The target is an ASCH domain-containing protein from Actinomycetes.

Target sequence: MTAGSSPTDGVIRFIADLEEEGHKPTRCGEAVRYTVVPAAGRYAGQEVETGVSVSELQGWPTVPPHWIHLVDEVNFAHTNTDTVDCEPGWRRHSREAGPWAMTRKPILIWISHVRGILGQAV

Starting binder sequence: DEELAEKILEAAIEQNDDEELREAYEKGLIASIVVDELEEEEDSIEYYVYVMTKDGEYLNFFVTIPKNQ

Folding the sequences together gives this model.
Amino acid sequence: MTAGSSPTDGVIRFIADLEEEGHKPTRCGEAVRYTVVPAAGRYAGQEVETGVSVSELQGWPTVPPHWIHLVDEVNFAHTNTDTVDCEPGWRRHSREAGPWAMTRKPILIWISHVRGILGQAV
Amino acid sequence: DEELAEKILEAAIEQNDDEELREAYEKGLIASIVVDELEEEEDSIEYYVYVMTKDGEYLNFFVTIPKNQ
Repeated sequence: MTAGSSPTDGVIRFIADLEEEGHKPTRCGEAVRYTVVPAAGRYAGQEVETGVSVSELQGWPTVPPHWIHLVDEVNFAHTNTDTVDCEPGWRRHSREAGPWAMTRKPILIWISHVRGILGQAV
Repeated sequence: DEELAEKILEAAIEQNDDEELREAYEKGLIASIVVDELEEEEDSIEYYVYVMTKDGEYLNFFVTIPKNQ
């Protein structure tokens, strides 16, 4: 038995993966927060704070999260939202990740997914 | 980067055999694409590509582009 077999290993891995890529993630209550810089859309070139529920990171990187946390000001034309795991002024958006492969760098796929989604913001 | 975007879009169509992407391309329904580099290999670069359509859908693909032609 090893000391590293806790249910939070996926969360720890996700944070470390973000740090390896130069991000500065923090834990905010029931979410991990970090920033991305989209390449297109109304937020192109701007740092946008985003987050992921801690509860969705238990299977990371084998199973990607489905929900992206963003401040209420960020809107999309066709997205289901709720406020689960969010602080006031935030909501999460249901945005299923695209192709997922363990043999690639999963954190880069995830970051690309979030940056791509933000390109669709209205 | 419009040249790179067009090259990547054409490669996405060729490499992924996705009917929805091909149909959107042929009907002029692609609104924009977003491209992120995933890995650089000896003779190619792998990208992750998001294609957004005019009716609000998006598609995503792995795409490999040779460095030299």

All structures and changes in binding described here are predicted, not measured.

## Round 1

What happens with Y50K and F62L, which replace aromatic residues on the second and third strands of a starting binder that has no reliable docked position?

Prediction: Predicted binding is reduced. The binder still cannot be placed, so contacts offer no explanation.

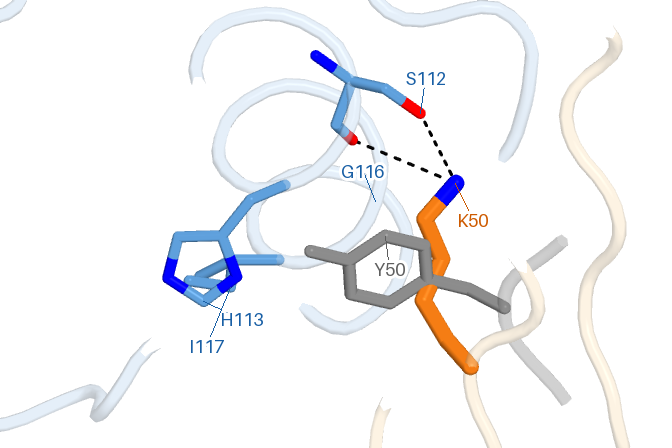
Y50K with target S112, H113, G116 and I117, showing the old side chain in gray, the new in orange and the target in blue. In every panel, a dashed line is a polar contact in that particular model; the discussion ignores those that don't recur across predictions.

## Round 2

What if F62L instead accompanies Y58F, removing a hydroxyl from the third strand?

Prediction: Predicted binding is essentially unchanged, and the docking remains uncertain.

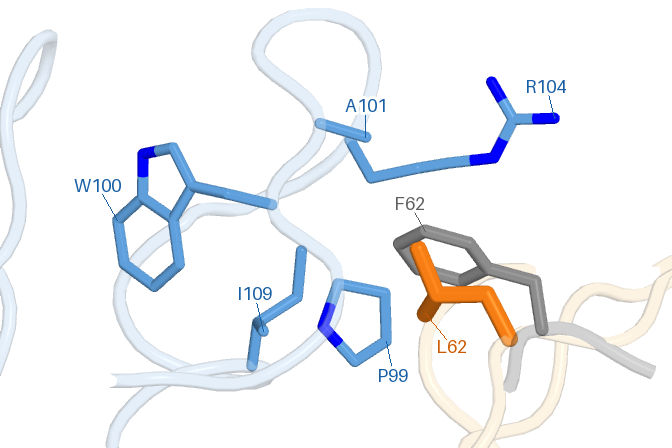
F62L with target P99, W100, A101, R104 and I109.

## Round 3

How do L38F and Y48L fare, adding a ring to the first strand and removing one from the second?

Prediction: The pair is computed to be unfavorable, with no trustworthy interface to interpret.

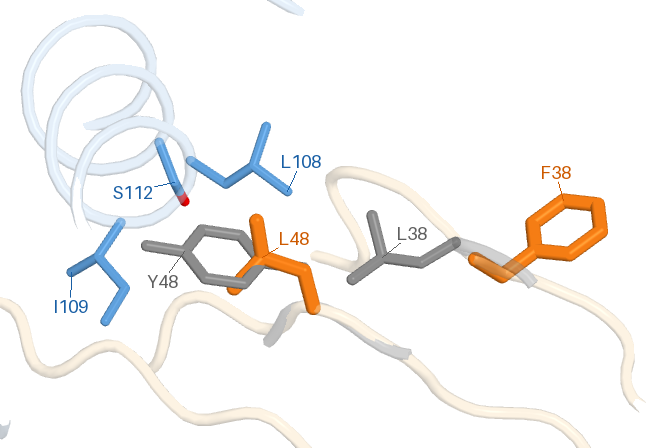
Y48L and L38F with target L108, I109 and S112, the old binder overlaid on the new pose.

## Round 4

What about a small polar residue on the first strand, L38S, together with F62I?

Prediction: These changes are predicted to weaken binding, and the binder's placement stays unresolved.

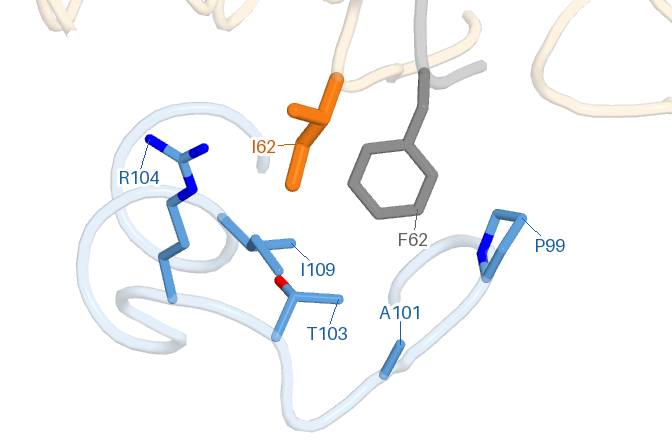
F62I with target P99, A101, T103, R104 and I109.

## Round 5

What follows when D36S removes a first-strand charge and Y48A trims a second-strand ring?

Prediction: Predicted binding is reduced, again without a dependable pose. The starting binder remains the parent sequence.

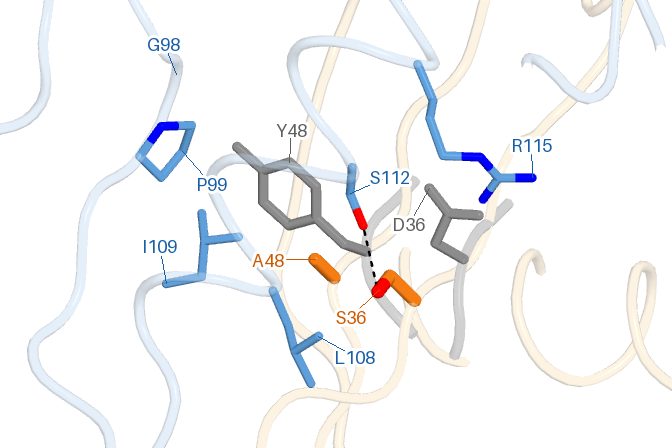
D36S and Y48A with target L108, I109, S112 and R115.

## Round 6

What does M52Y do, exchanging a flexible second-strand methionine for tyrosine?

Prediction: Predicted binding is improved, and M52Y enters the parent sequence. The binder now has a defined pose, with Y52 against target A40, G116, G119 and Q120 and hydrogen bonded to the G116 backbone. Glycines leave the target helix's backbone exposed, which probably suits a flat ring bearing a hydroxyl.

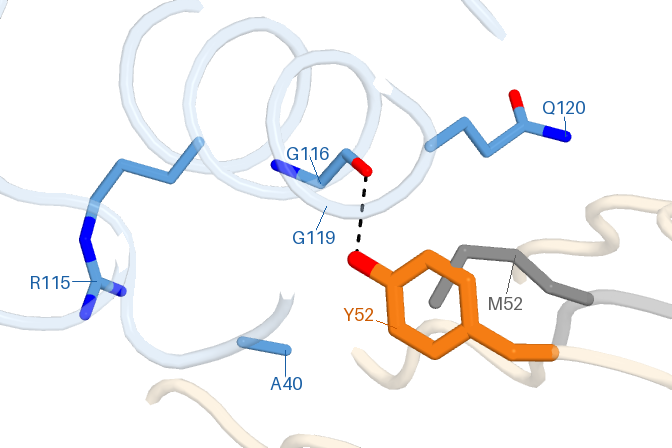
M52Y with target A40, G116, G119 and Q120.

## Round 7

On the third strand, N60 touches target P99, while F62 lies against target P99, W100, A101, R104 and I109. How do N60Q and F62I fare?

Prediction: The pair is computed to be favorable and is kept. Q60 reaches target G98 as well as P99, while I62 retains only target P99 and I109. A longer amide beside a smaller hydrophobic group may fit this target loop better, though neither change is isolated.

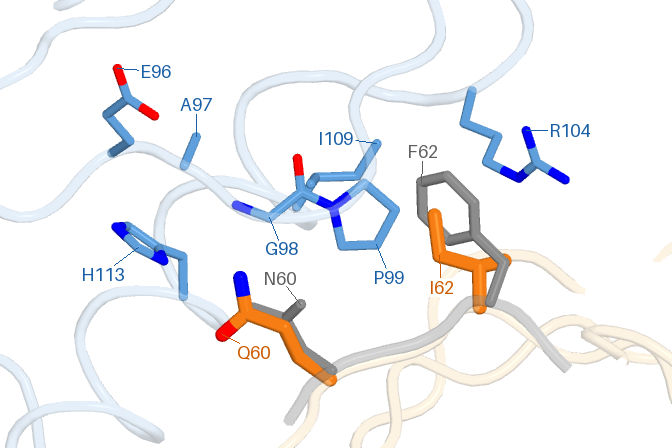
F62I and N60Q with target G98, P99, R104 and I109.

## Round 8

Loop residue N16 has no lasting target contact, and second-strand E46 forms a salt bridge with target R104. What comes of N16L and E46D?

Prediction: Together they are predicted to strengthen binding, and both carry forward. Neither new residue touches the target consistently and the salt bridge disappears, so the contacts do not explain the gain.

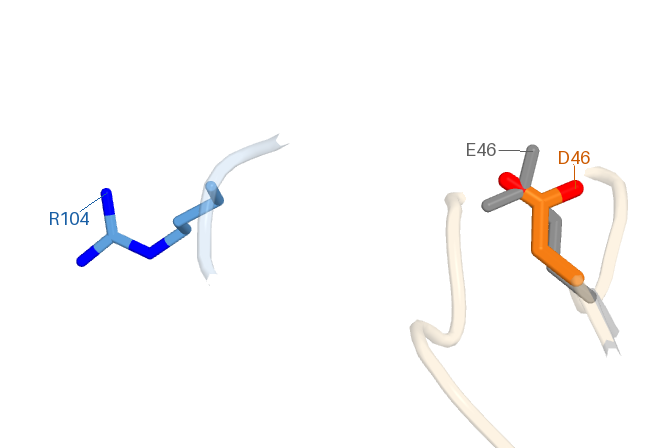
E46D with target R104.

## Round 9

On the first strand, V34 touches target A39, while E39 rests on target T103 and R104 and hydrogen bonds to the R104 and K105 backbone. What do V34E and E39N do?

Prediction: Predicted binding is greatly reduced. E34 still meets target A39, but N39 only grazes target R104, and a new bond from Q60 to target H113 does not compensate. The shorter asparagine may not reach the backbone, and a charge beside alanine may also be costly.

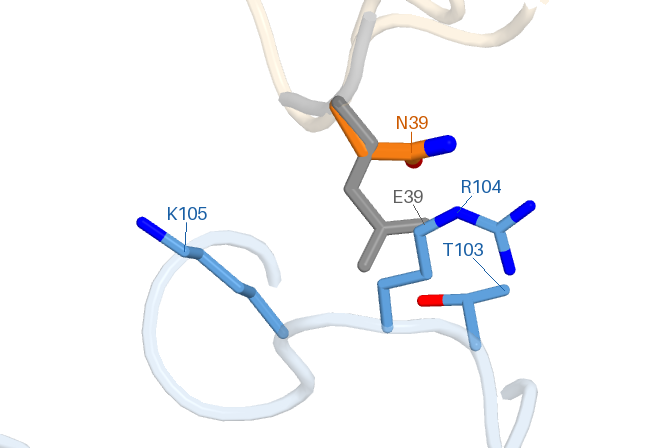
E39N with target T103, R104 and K105.

## Round 10

Y58 now lies against target G116, I117 and Q120. What is the effect of Y58F alone?

Prediction: The change is computed to be unfavorable. F58 keeps only target Q120, while Q60 leaves target P99 and bonds to target H113. The hydroxyl seems to help seat the ring along the helix.

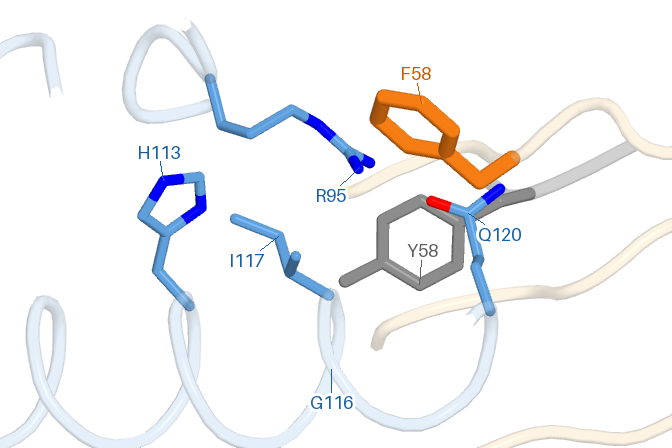
Y58F with target H113, G116, I117 and Q120.

## Round 11

Neither first-strand S32 nor second-strand V49 holds a steady contact with the target. What happens with S32Q and V49G?

Prediction: Predicted binding is improved, and both join the parent sequence. Q32 and G49 merely brush target A40 and S112, respectively. Elsewhere, E37 meets target L108 and forms a salt bridge with target R115, E39 forms one with target K105, and V34 and L38 lose hydrophobic contacts. The benefit may be indirect, through a shift of the first strand.

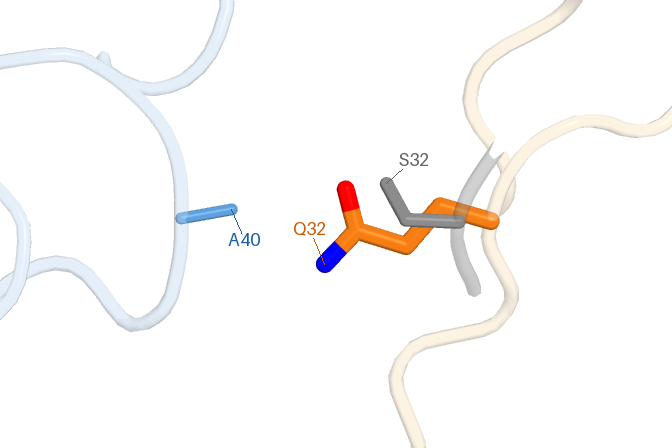
S32Q with target A40.

## Round 12

Y48 contacts target R104, L108 and I109 and bonds to the K105 backbone, while the binder's G49 skims target S112. How do Y48F and G49H fare?

Prediction: They are predicted to weaken binding sharply. F48 shifts to target P99, I109, S112 and H113, H49 finds no stable partner, and the salt bridges from E37 and E39 vanish. Losing the anchoring hydroxyl, restoring bulk at position 49, or both could be responsible.

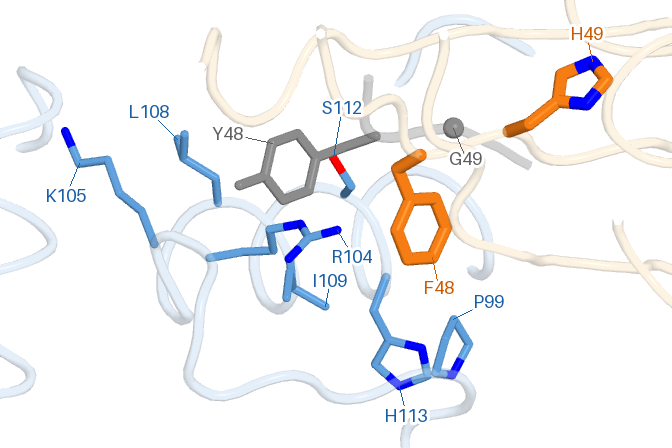
Y48F and G49H with target P99, K105, L108, I109, S112 and H113.

## Round 13

Y52 covers target A40, G116, G119 and Q120, whereas third-strand E57 hardly reaches Q120. What results from Y52E and E57K?

Prediction: Predicted binding is greatly reduced. K57 remains peripheral, but E52 loses the tyrosine's contacts, and hydrogen bonds from G56 to target Q120 and from Y58 to target H113 also go. A carboxylate is probably a poor substitute for a ring on this glycine-rich surface.

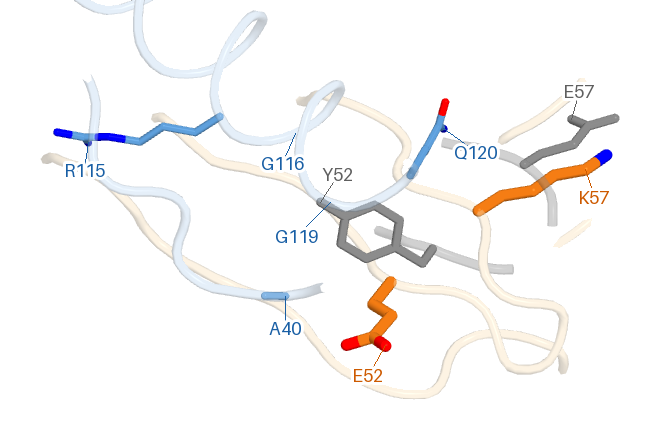
Y52E and E57K with target A40, G116, G119 and Q120.

## Round 14

What if Y52T replaces that same ring, while E39W replaces the glutamate paired with target K105?

Prediction: The combination is computed to be strongly unfavorable. W39 lies against target K105 and L108, T52 makes no lasting contact, and Y48, I62 and T64 lose contacts with target R104. Threonine is likely too short to cover the tyrosine's patch.

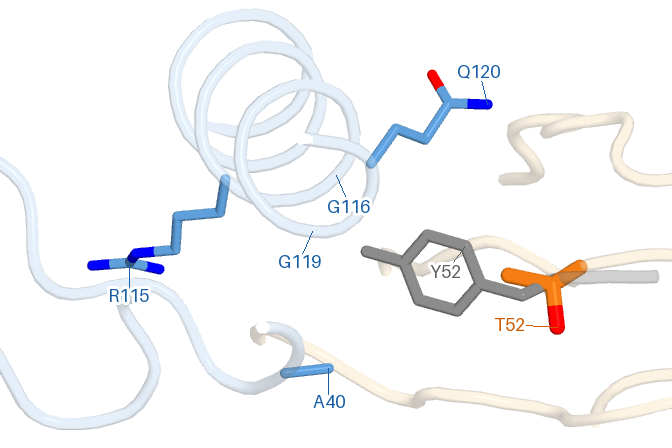
Y52T with target A40, G116, G119 and Q120.

## Round 15

What about E39Y and E57K, at the salt bridge to target K105 and the faint contact with target Q120?

Prediction: Predicted binding is about unchanged, and the parent sequence stays. Y39 rests on target K105 and L108, perhaps offsetting the lost bridge, and K57 only grazes target Q120. This tolerance points to the loss of Y52 as the main cost in rounds 13 and 14.

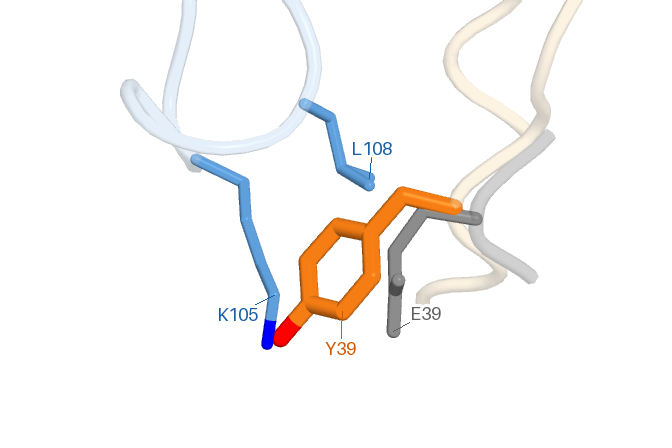
E39Y with target K105 and L108.

## Round 16

First-strand V35 has no regular target partner, while Q60 bonds to the backbone of target G98 and I109 and touches P99 and H113. What do V35I and Q60K do?

Prediction: They are predicted to weaken binding greatly. I35 stays out of contact, K60 bonds instead to target H113 and the A97 backbone, and the binder's E39 loses its salt bridge. Lysine donates hydrogen bonds but cannot accept them, so it probably cannot reproduce the amide's bridge between loop and helix.

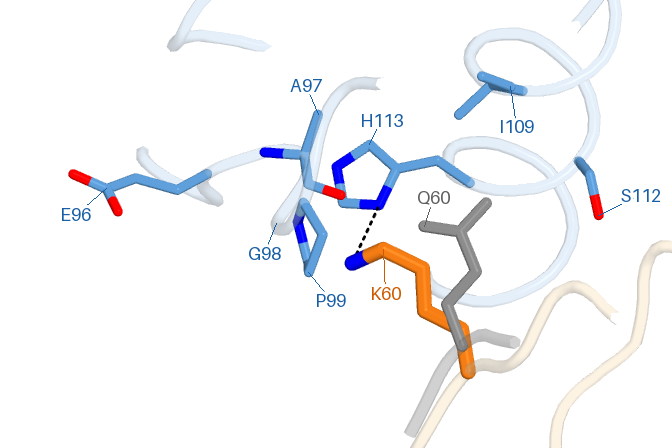
Q60K with target A97, G98, P99, I109 and H113.

## Round 17

D46 only brushes target R104, and Q60 links target G98 and I109. What follows from D46N and Q60V?

Prediction: Predicted binding is sharply reduced, and the binder can no longer be placed reliably. Valine's side chain cannot hydrogen bond, a plausible cause, though the lost charge at position 46 may contribute.

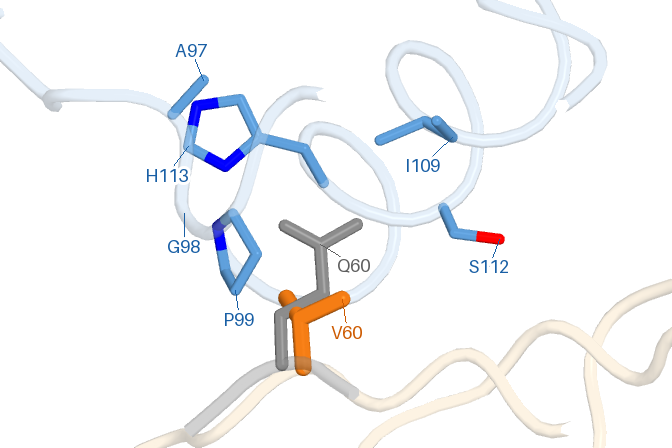
Q60V with target G98, P99, I109 and H113.

## Round 18

How do those same two positions respond to D46F and Q60D?

Prediction: The pair is computed to be unfavorable. F46 touches target T103, and D60 bonds to target H113 and the G98 backbone but not to I109. The binder's D36 also loses its bond to target S112, and E39 its salt bridge. Aspartate may be too short to span the gap as glutamine does.

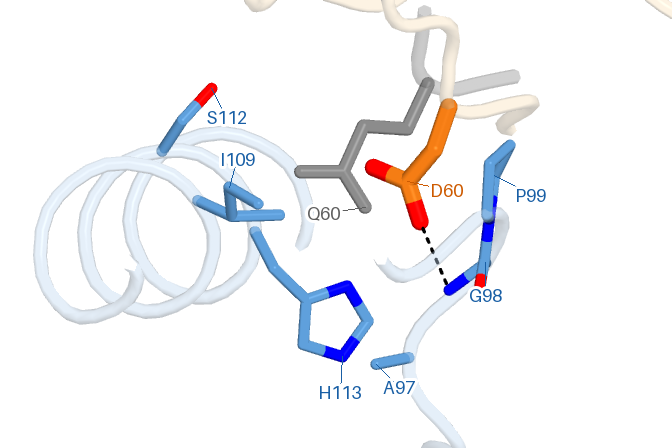
Q60D with target G98, P99, I109 and H113.

## Round 19

Second-strand S44 has no persistent contact, and third-strand V63 scarcely meets target R104. What happens with S44D and V63A?

Prediction: Predicted binding is improved, and both changes are kept. D44 forms a salt bridge with target R104, while A63 has no steady partner. L16 settles on target P99 and M102, although Y48 loses its bond to the target K105 backbone. The new charge pair is a likely contributor, but neither change is tested alone.

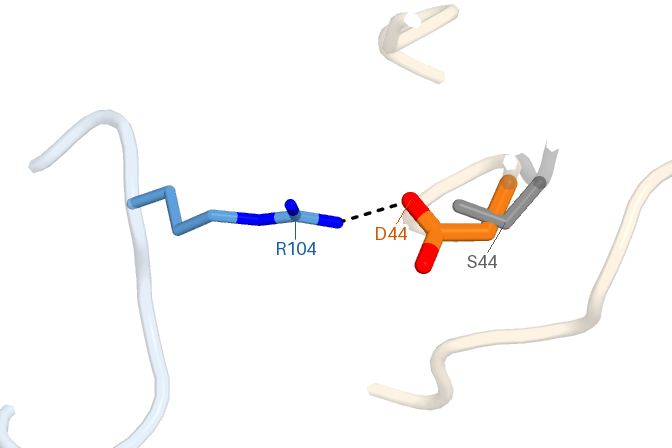
S44D with target R104.

## What does this target want from a binder?

The best design carries N16L, S32Q, S44D, E46D, V49G, M52Y, N60Q, F62I and V63A. Its predicted binding is far better than the starting binder's, and its interface is modelled with confidence.

Final binder sequence: DEELAEKILEAAIEQLDDEELREAYEKGLIAQIVVDELEEEEDDIDYYGYVYTKDGEYLQFIATIPKNQ

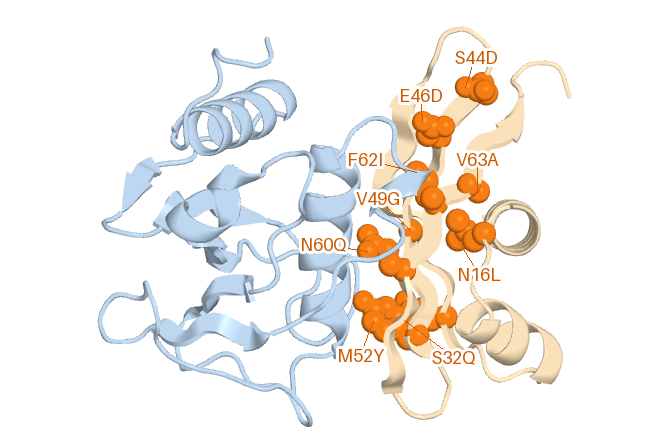
The final complex, with the target pale blue, the binder pale orange and side chains that differ from the start as orange spheres.

The predictions favor tyrosines along the target helix: Y52 over target G116 and G119, Y58 beside target H113 and I117, and Y48 against target L108 and I109. Each combines packing with hydrogen bonding, and single changes support Y52 and Y58. They also favor glutamine at binder position 60, linking the backbones of target G98 and I109.

Around this core, the favored design sets hydrophobic L16 and I62 against target P99 and M102. Its acidic residues meet the target's basic ones: D36 and E37 pair with target R115, E39 with target K105, and D44 and D46 with target R104.

The predictions argue against small or charged residues at binder position 52, removing the hydroxyl from Y58, and lysine, valine or aspartate at position 60. Y48F with G49H and V34E with E39N are also disfavored. Apart from Y58F, these cautions rest on paired changes, so each residue's share remains an inference.